Scientist: A glutamate on one strand of our target, a DNA cytosine methyltransferase from Cyanophyceae, sits among hydrogen bonds from an antibody Fv.

The target sequence is MINKVADNSQISFQGDSYIHWINHLLQPKINSKLPVVVDLFAGCGGLSLGFEAQGFPTISFENNTDAATTYSLNLQGECHCLTLKETTPLPPFKVLIGGPPCQPFSVGGKQKGLGDKRDGFPIFTKAVEIHQPDIFLIENVRGLLYKSRFHLEQLIKVFQNFNYLVEFKLLNAVISGSLDR

The starting Fv is VH: EVQLQESGPSLVKPSQTLSLTCSVTGDSVTNQWWSWIRKFPGNKLEYMGYITISGSTYYHPSLKSRISITRDTSKNQHYLQLSSVTTEDTATYYCANFFLEYWGEGTLVTVSA VL: DIVLTQSPATLSVTPGDSVSLSCRASQSVKKYLHWYQQKSHESPRLLIKYVKYRESGIPSRFSGSGSGTDFTLSINSVETEDFGMYFCQQNLEPNSTFGGGTKLEIK

Predicted starting complex, target first:
Amino acid sequence: MINKVADNSQISFQGDSYIHWINHLLQPKINSKLPVVVDLFAGCGGLSLGFEAQGFPTISFENNTDAATTYSLNLQGECHCLTLKETTPLPPFKVLIGGPPCQPFSVGGKQKGLGDKRDGFPIFTKAVEIHQPDIFLIENVRGLLYKSRFHLEQLIKVFQNFNYLVEFKLLNAVISGSLDR
Amino acid sequence: EVQLQESGPSLVKPSQTLSLTCSVTGDSVTNQWWSWIRKFPGNKLEYMGYITISGSTYYHPSLKSRISITRDTSKNQHYLQLSSVTTEDTATYYCANFFLEYWGEGTLVTVSA
Amino acid sequence: DIVLTQSPATLSVTPGDSVSLSCRASQSVKKYLHWYQQKSHESPRLLIKYVKYRESGIPSRFSGSGSGTDFTLSINSVETEDFGMYFCQQNLEPNSTFGGGTKLEIK
Repeated sequence: MINKVADNSQISFQGDSYIHWINHLLQPKINSKLPVVVDLFAGCGGLSLGFEAQGFPTISFENNTDAATTYSLNLQGECHCLTLKETTPLPPFKVLIGGPPCQPFSVGGKQKGLGDKRDGFPIFTKAVEIHQPDIFLIENVRGLLYKSRFHLEQLIKVFQNFNYLVEFKLLNAVISGSLDR
Repeated sequence: EVQLQESGPSLVKPSQTLSLTCSVTGDSVTNQWWSWIRKFPGNKLEYMGYITISGSTYYHPSLKSRISITRDTSKNQHYLQLSSVTTEDTATYYCANFFLEYWGEGTLVTVSA
Repeated sequence: DIVLTQSPATLSVTPGDSVSLSCRASQSVKKYLHWYQQKSHESPRLLIKYVKYRESGIPSRFSGSGSGTDFTLSINSVETEDFGMYFCQQNLEPNSTFGGGTKLEIK
């Protein structure tokens, strides 16, 4: 049962109200009956924050200590500070999200990029293979598109072979702050 | 290269509190979740509970009234306390990471009058 | 609690034999089933995670299979260093549980 998670806080943005408003924003209510979201290569928690705002519990993995600390300060979910490997154990979950680092691929006749330790995509694809989440979301795949569309197509085929319907959407990386006049 | 080492008394009298320390080297105690497990005579393993990065805990329901798992970040240690022990608590006690990938060496604790 | 039942309790073999160890769960644990080895005077060692994925450094003679409630650890051509206790473990739920173990011993 999904309960109301909205808080009707008509809060004044003056002194004390601003502090109250900030505390409300930084501590979303988690519904423990919703599916667990695992966030690989979580960074500071941008993807996970959107899921927590909708009540989803999150568990994240990030090897950068400062980013993991930021995650823990801003989210209710726990951030494991460790370096992921292809079979790093994960708790049970239904939703897998992340922004795996996109490492350089060889351009030209010798294509050997999938063995690079800095490439996070094999870790993500192995997690999908092992855990078979209902849904996965990968952010920040622009590097694959610009450097090697062939490798993006290969990645999509890998997930299709795991019996997923795969959708790719190029997000606009430019957000303008100009007023529309 | 994370290493875990249990320490504490090897003999505890009934009704006392069993207190064990797990010393962590090669990683910060605040970077992962940590678990305690015990092995009874006769090779039965029991998962006792864990502590999370935020300090939240989970305890096996049969132990919930008697168990406490805590940590000290300045010493890079986490701790097990089990109160009101009986001879049935005689076991080898292990600390491990949450996913049980690596374990301490274990310490035998005997509860005896 | 999810009960894991291991059989046989003891398995006596000669080095070179191939063996299978069984773990049966009282309810589905999906793929959240793992195998550990414990030799005398040692701590448990993770062998196989998620049913079939060997931990780094585990010889290829160890393999795992199964799903849901029925799982098998296979050792192809047992070596003398393989004798000891074997445990299955589930962590589908926070209340993780272990099987009662199978002792692999020299005949």

Colleague: That is target E78, numbering sequentially along each chain rather than by an antibody convention. Every structure and binding verdict here comes from computation, not experiment. Heavy-chain CDR-H1 and CDR-H2 meet target E78 and H80, while CDR-H3 lies on the target's P89, L90 and P91 loop. The light chain reaches that loop too, along with target I130 and H131. Each mutant is compared with the parent, the best design so far.

Scientist: If heavy-chain E101Q were the only difference from the start, would binding remain the same?

Colleague: No, it is predicted to increase, so this becomes the parent. Both side chains rest on target P89 from CDR-H3. Elsewhere, light-chain Y53 gains contact with target K126, and light-chain L92 loses target P92. A neutral amide may be easier to bury against proline than a charged carboxylate.

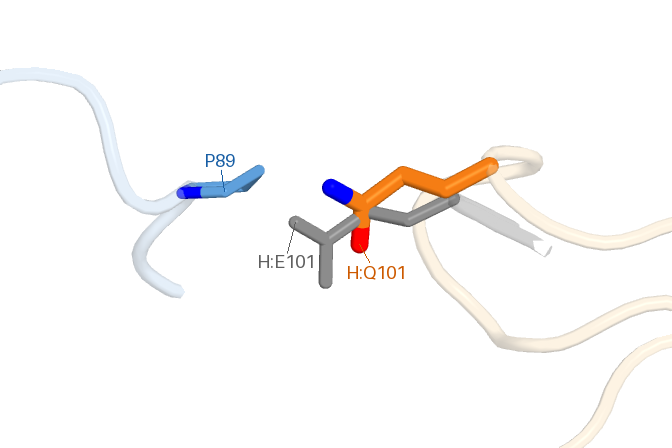
Heavy-chain E101Q beside target P89, with the old side chain gray, the new one orange and the target blue. In every panel, a dashed line is a polar contact in that particular model; the discussion ignores those that don't recur across predictions.

Scientist: How does binding shift, if at all, with light-chain Y50W+Y53H?

Colleague: Sharply downward in the prediction. In the parent's CDR-L2, Y50 lies against target P89, I130 and H131 and hydrogen-bonds to the target's L90 backbone, while light-chain Y53 covers target T87, K126 and I130. The mutant cannot be placed reliably, so its contacts are unknown, and neither edit is kept.

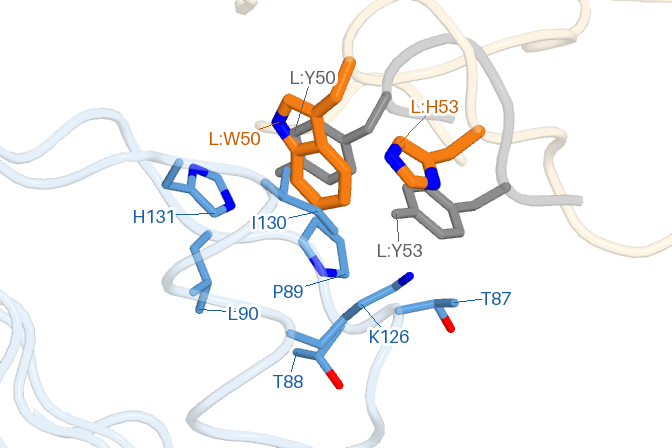
Light-chain Y50W+Y53H with target residues including T87, P89, L90, K126, I130 and H131.

Scientist: Is heavy-chain N31L a gain or a loss, in your view?

Colleague: Seemingly neither; it is a predicted wash, and the parent stays. This CDR-H1 asparagine only grazes target H80, and leucine finds no lasting contact.

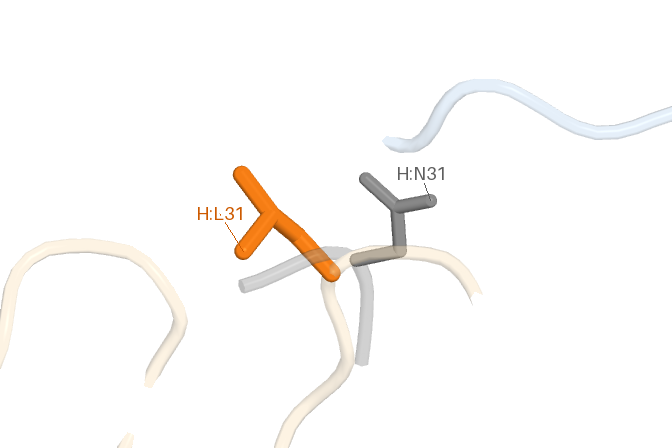
Heavy-chain N31L, with no target residue near enough to draw.

Scientist: Would swapping the parent for heavy-chain S54T+F99V improve our hit?

Colleague: No, it is a large predicted setback. Heavy-chain S54 hydrogen-bonds to target E78 through both backbone and side chain, and heavy-chain F99 spans target P89, L90 and P91. Valine may be too short to replace that ring, but with paired edits and no trustworthy pose, that is only an inference.

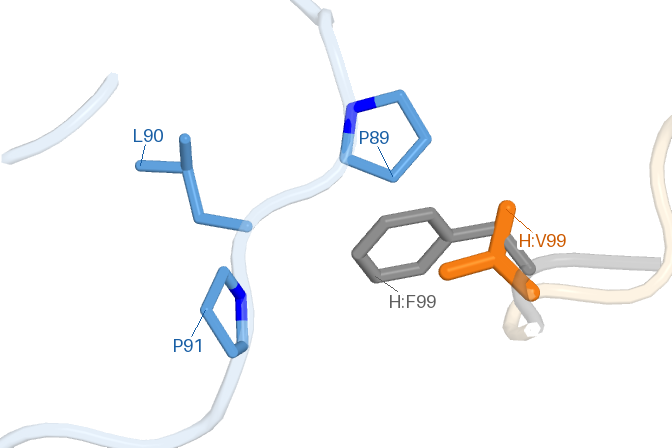
Heavy-chain F99V laid onto the parent's pose, with target P89, L90 and P91.

Scientist: Should I worry about heavy-chain S56N + light-chain V51A?

Colleague: No, predicted binding is about the same, and we keep the parent. These CDR-H2 and CDR-L2 positions have no consistent contact with the target before or after.

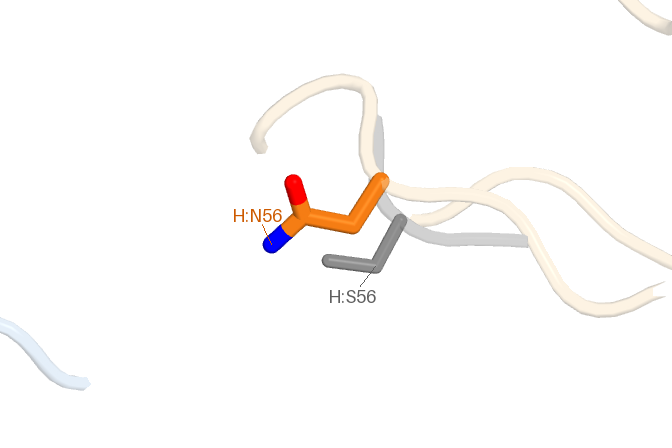
Heavy-chain S56N, with no target residue within drawing range.

Scientist: With heavy-chain F99I + light-chain K49R as the only differences, would binding hold steady?

Colleague: No, it is expected to fall steeply. Light-chain K49, a framework residue, touches target T87 and hydrogen-bonds to its backbone and side chain. Arginine's broader tip may not fit there, and isoleucine lacks phenylalanine's flat face for the target prolines. No dependable pose emerges to show which matters.

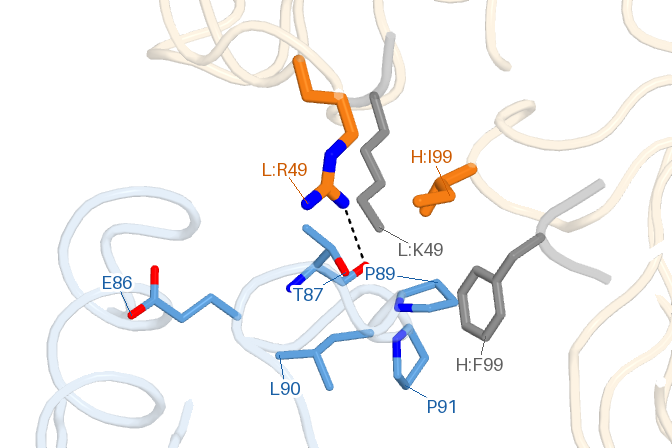
Light-chain K49R and heavy-chain F99I with target E86, T87, P89, L90 and P91.

Scientist: Which way, if any, does heavy-chain F99W + light-chain Y50F move binding?

Colleague: Far downward, as modelled, and the mutant's placement is uncertain. Both positions stay aromatic, but tryptophan adds bulk at the target's proline loop, and phenylalanine lacks the hydroxyl that bonds to the target's L90 backbone. Aromatic character alone appears insufficient.

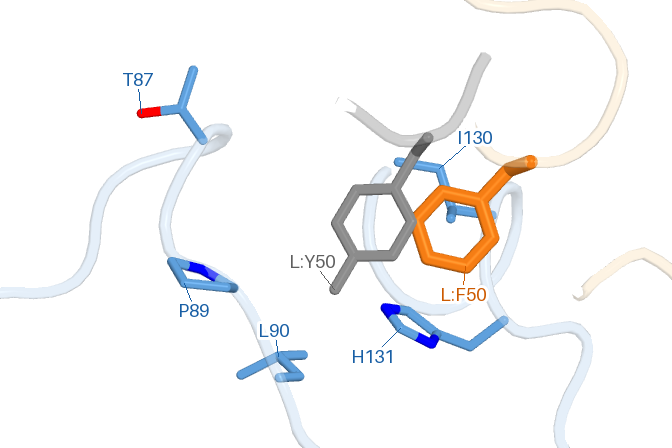
Light-chain Y50F with target T87, P89, L90, I130 and H131.

Scientist: Would you call heavy-chain F99I + light-chain Y32L a gain or a loss?

Colleague: A large predicted loss. The mutant gives up both the ring on the target prolines and the CDR-L1 hydroxyl that bonds to target H131. Either could contribute, and the new contacts cannot be read with confidence.

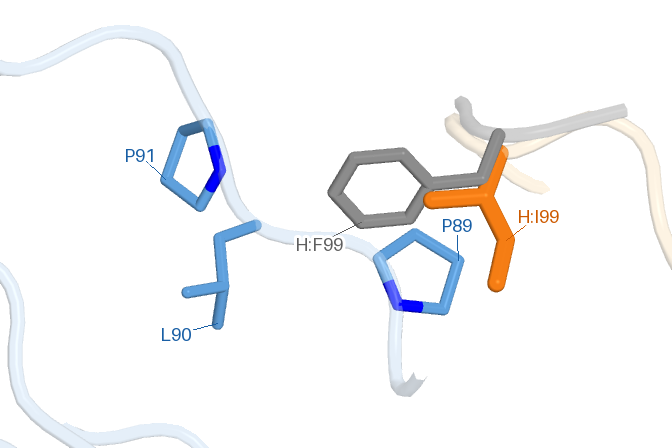
Heavy-chain F99I laid onto the parent's pose, beside target P89, L90 and P91.

Scientist: Would heavy-chain I53L + light-chain K31Q improve on the parent?

Colleague: Yes, it is a predicted improvement, and both edits carry forward. Heavy-chain L53 keeps isoleucine's packing on target E78 and H80 and adds a backbone hydrogen bond to that glutamate, though isoleucine makes this bond in the starting design too. Light-chain K31 brushes target E129 and I130, and glutamine brushes only the latter. These small differences don't clearly explain the gain.

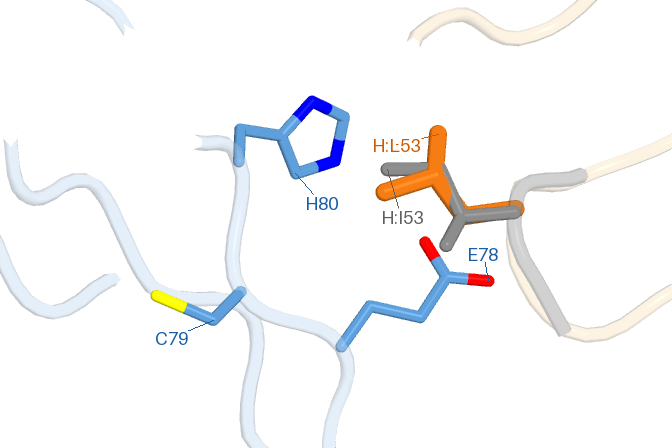
Heavy-chain I53L with target E78, C79 and H80.

Scientist: Is heavy-chain F99V + light-chain Y50F anything to worry about?

Colleague: Yes, binding is predicted to worsen greatly, with no reliable pose. The parent's two rings share target P89, so shrinking one while removing the other's hydrogen bond to target L90 plausibly loosens the hold on that loop.

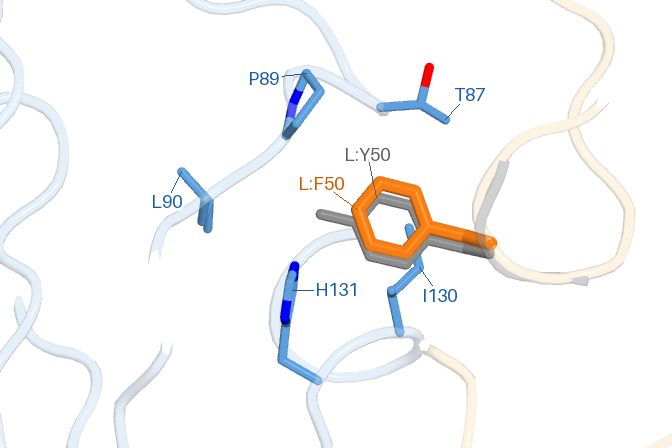
Light-chain Y50F laid onto the parent's pose, with target T87, P89, L90, I130 and H131.

Scientist: If only heavy-chain T52K+F99N changed, would binding stay the same?

Colleague: No, the computed drop is large. Heavy-chain T52 hydrogen-bonds to target E78, and lysine, despite its complementary charge, may be too long there. Asparagine offers a small polar group to the nonpolar proline loop. Both explanations are tentative, since the complex is poorly defined.

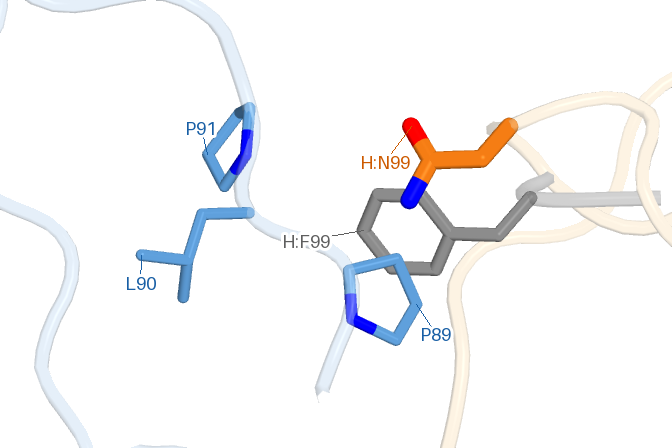
Heavy-chain F99N with target P89, L90 and P91.

Scientist: Does binding shift with light-chain K30N+Y32R?

Colleague: Not appreciably in the prediction, so the parent stands. Light-chain N30 removes a like charge near target K94 and skims target H131 and Q132. Light-chain R32 preserves tyrosine's packing and hydrogen bond with target H131. Heavy-chain F98 gains target P92, and light-chain Q31 and Y53 bond to the target's E129 backbone and K126, respectively. However, heavy-chain T52 and S54 lose their side-chain bonds to target E78, and the serine its packing, which may cancel those gains.

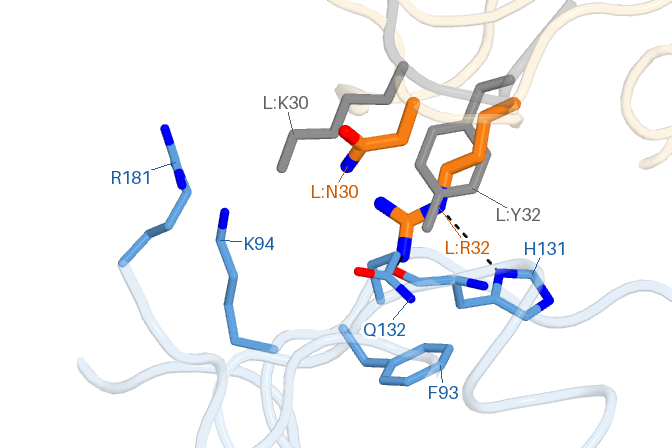
Light-chain K30N+Y32R with target F93, K94, H131, Q132 and R181.

Scientist: Is heavy-chain S54K+F98Y a gain or a loss?

Colleague: A predicted gain, making it the new parent. Heavy-chain K54 gives up serine's side-chain bond to target E78 but keeps the backbone bond and packing, and it reaches the backbone of target S72, L75 and Q76. A long side chain ending in ammonium suits such carbonyl oxygens. In CDR-H3, F98 scarcely meets target P92, whereas tyrosine settles on target P91. Light-chain Y32 also gains target P92. Either edit, or both, could be responsible.

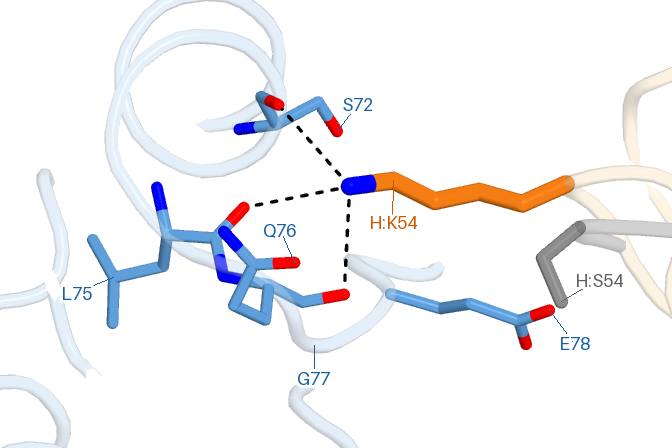
Heavy-chain S54K with target S72, L75, Q76, G77 and E78.

Scientist: Would trading the parent for heavy-chain F99Y + light-chain Y50K improve the hit?

Colleague: No, it is modelled as a major setback, without a credible pose. Tyrosine adds a hydroxyl at the nonpolar contact with target P89, L90 and P91, and lysine removes the ring lying against target P89, I130 and H131. Either might disrupt the packing.

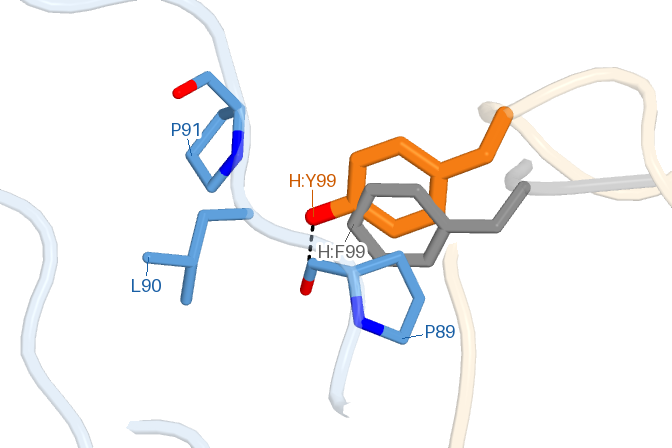
Heavy-chain F99Y with target P89, L90 and P91.

Scientist: Should heavy-chain L53I + light-chain Q31M concern me?

Colleague: No, it seems to leave predicted binding alone, and it isn't adopted. Heavy-chain I53 stops packing on target E78 but retains its backbone bond there and its contact with target H80. Light-chain M31 rests on target I130, as glutamine now does in the parent. Heavy-chain K54 adds packing on target S72, and light-chain K30 bonds to the target's H131 backbone, without evident net benefit.

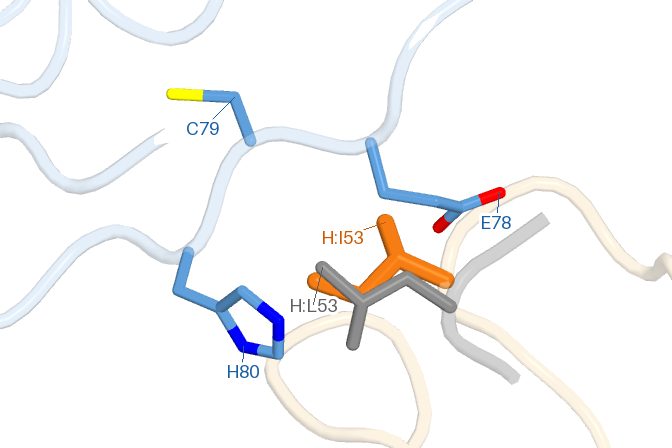
Heavy-chain L53I with target E78, C79 and H80.

Scientist: Would binding remain the same with just heavy-chain L53K+Q101E?

Colleague: No, it is predicted to decrease. Heavy-chain K53 keeps the backbone bond to target E78 and adds a bond to the target's C79 backbone, but loses leucine's packing on target E78 and H80. Heavy-chain E101 presses on target P89, which glutamine now only grazes. Lost packing and the restored negative charge may both cost something, the latter agreeing with the earlier single edit.

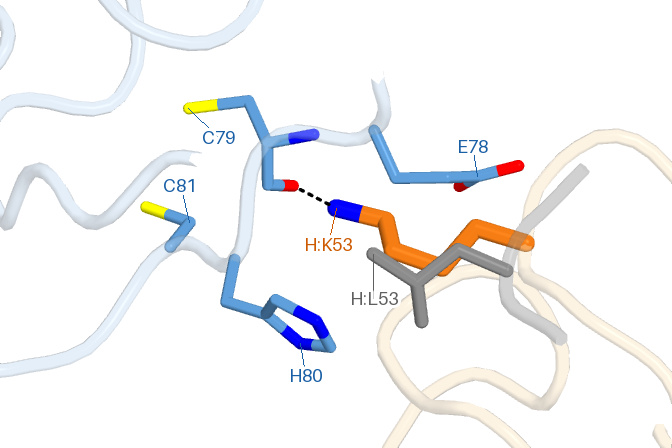
Heavy-chain L53K with target E78, C79, H80 and C81.

Scientist: Which design comes out best overall?

Colleague: The one carrying heavy-chain I53L+S54K+F98Y+E101Q and light-chain K31Q. Its predicted binding is far better than the start's, and its interface is modelled with confidence.

Its sequence is VH: EVQLQESGPSLVKPSQTLSLTCSVTGDSVTNQWWSWIRKFPGNKLEYMGYITLKGSTYYHPSLKSRISITRDTSKNQHYLQLSSVTTEDTATYYCANYFLQYWGEGTLVTVSA VL: DIVLTQSPATLSVTPGDSVSLSCRASQSVKQYLHWYQQKSHESPRLLIKYVKYRESGIPSRFSGSGSGTDFTLSINSVETEDFGMYFCQQNLEPNSTFGGGTKLEIK

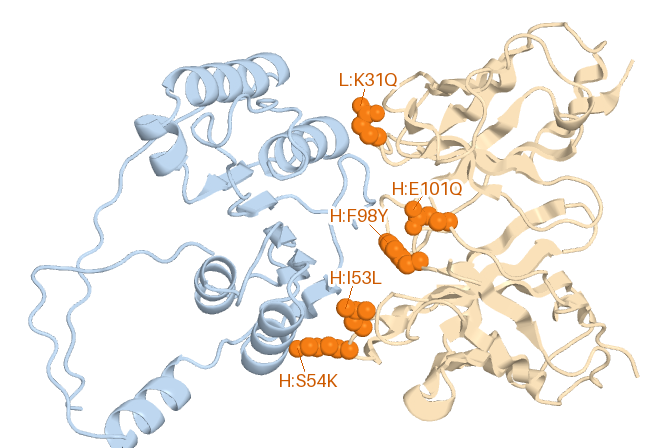
The whole final complex, with the target pale blue, the binder pale orange and side chains that differ from the start as orange spheres.

Scientist: What does this target want from a binder?

Colleague: The predictions favor heavy-chain F99 and light-chain Y50 around target P89 and L90, providing a nonpolar ring and a ring with a backbone-bonding hydroxyl. Every mutant altering either fares far worse, even with conservative replacements, though none changes one alone. Light-chain K49 and Y53 support them at target T87, and light-chain Y32 bonds to target H131, a role arginine can also fill.

At target E78 and H80, they favor heavy-chain W33 for packing, T52 for hydrogen bonding, and leucine or isoleucine at position 53. Heavy-chain K54 reaching the target backbone and heavy-chain Y98 on target P91 are favored as a pair, and neutral heavy-chain Q101 is the one gain traced to a single edit. They argue against a negative charge there, against expecting much from positions that hardly meet the target, and above all against disturbing heavy-chain F99 or light-chain Y50.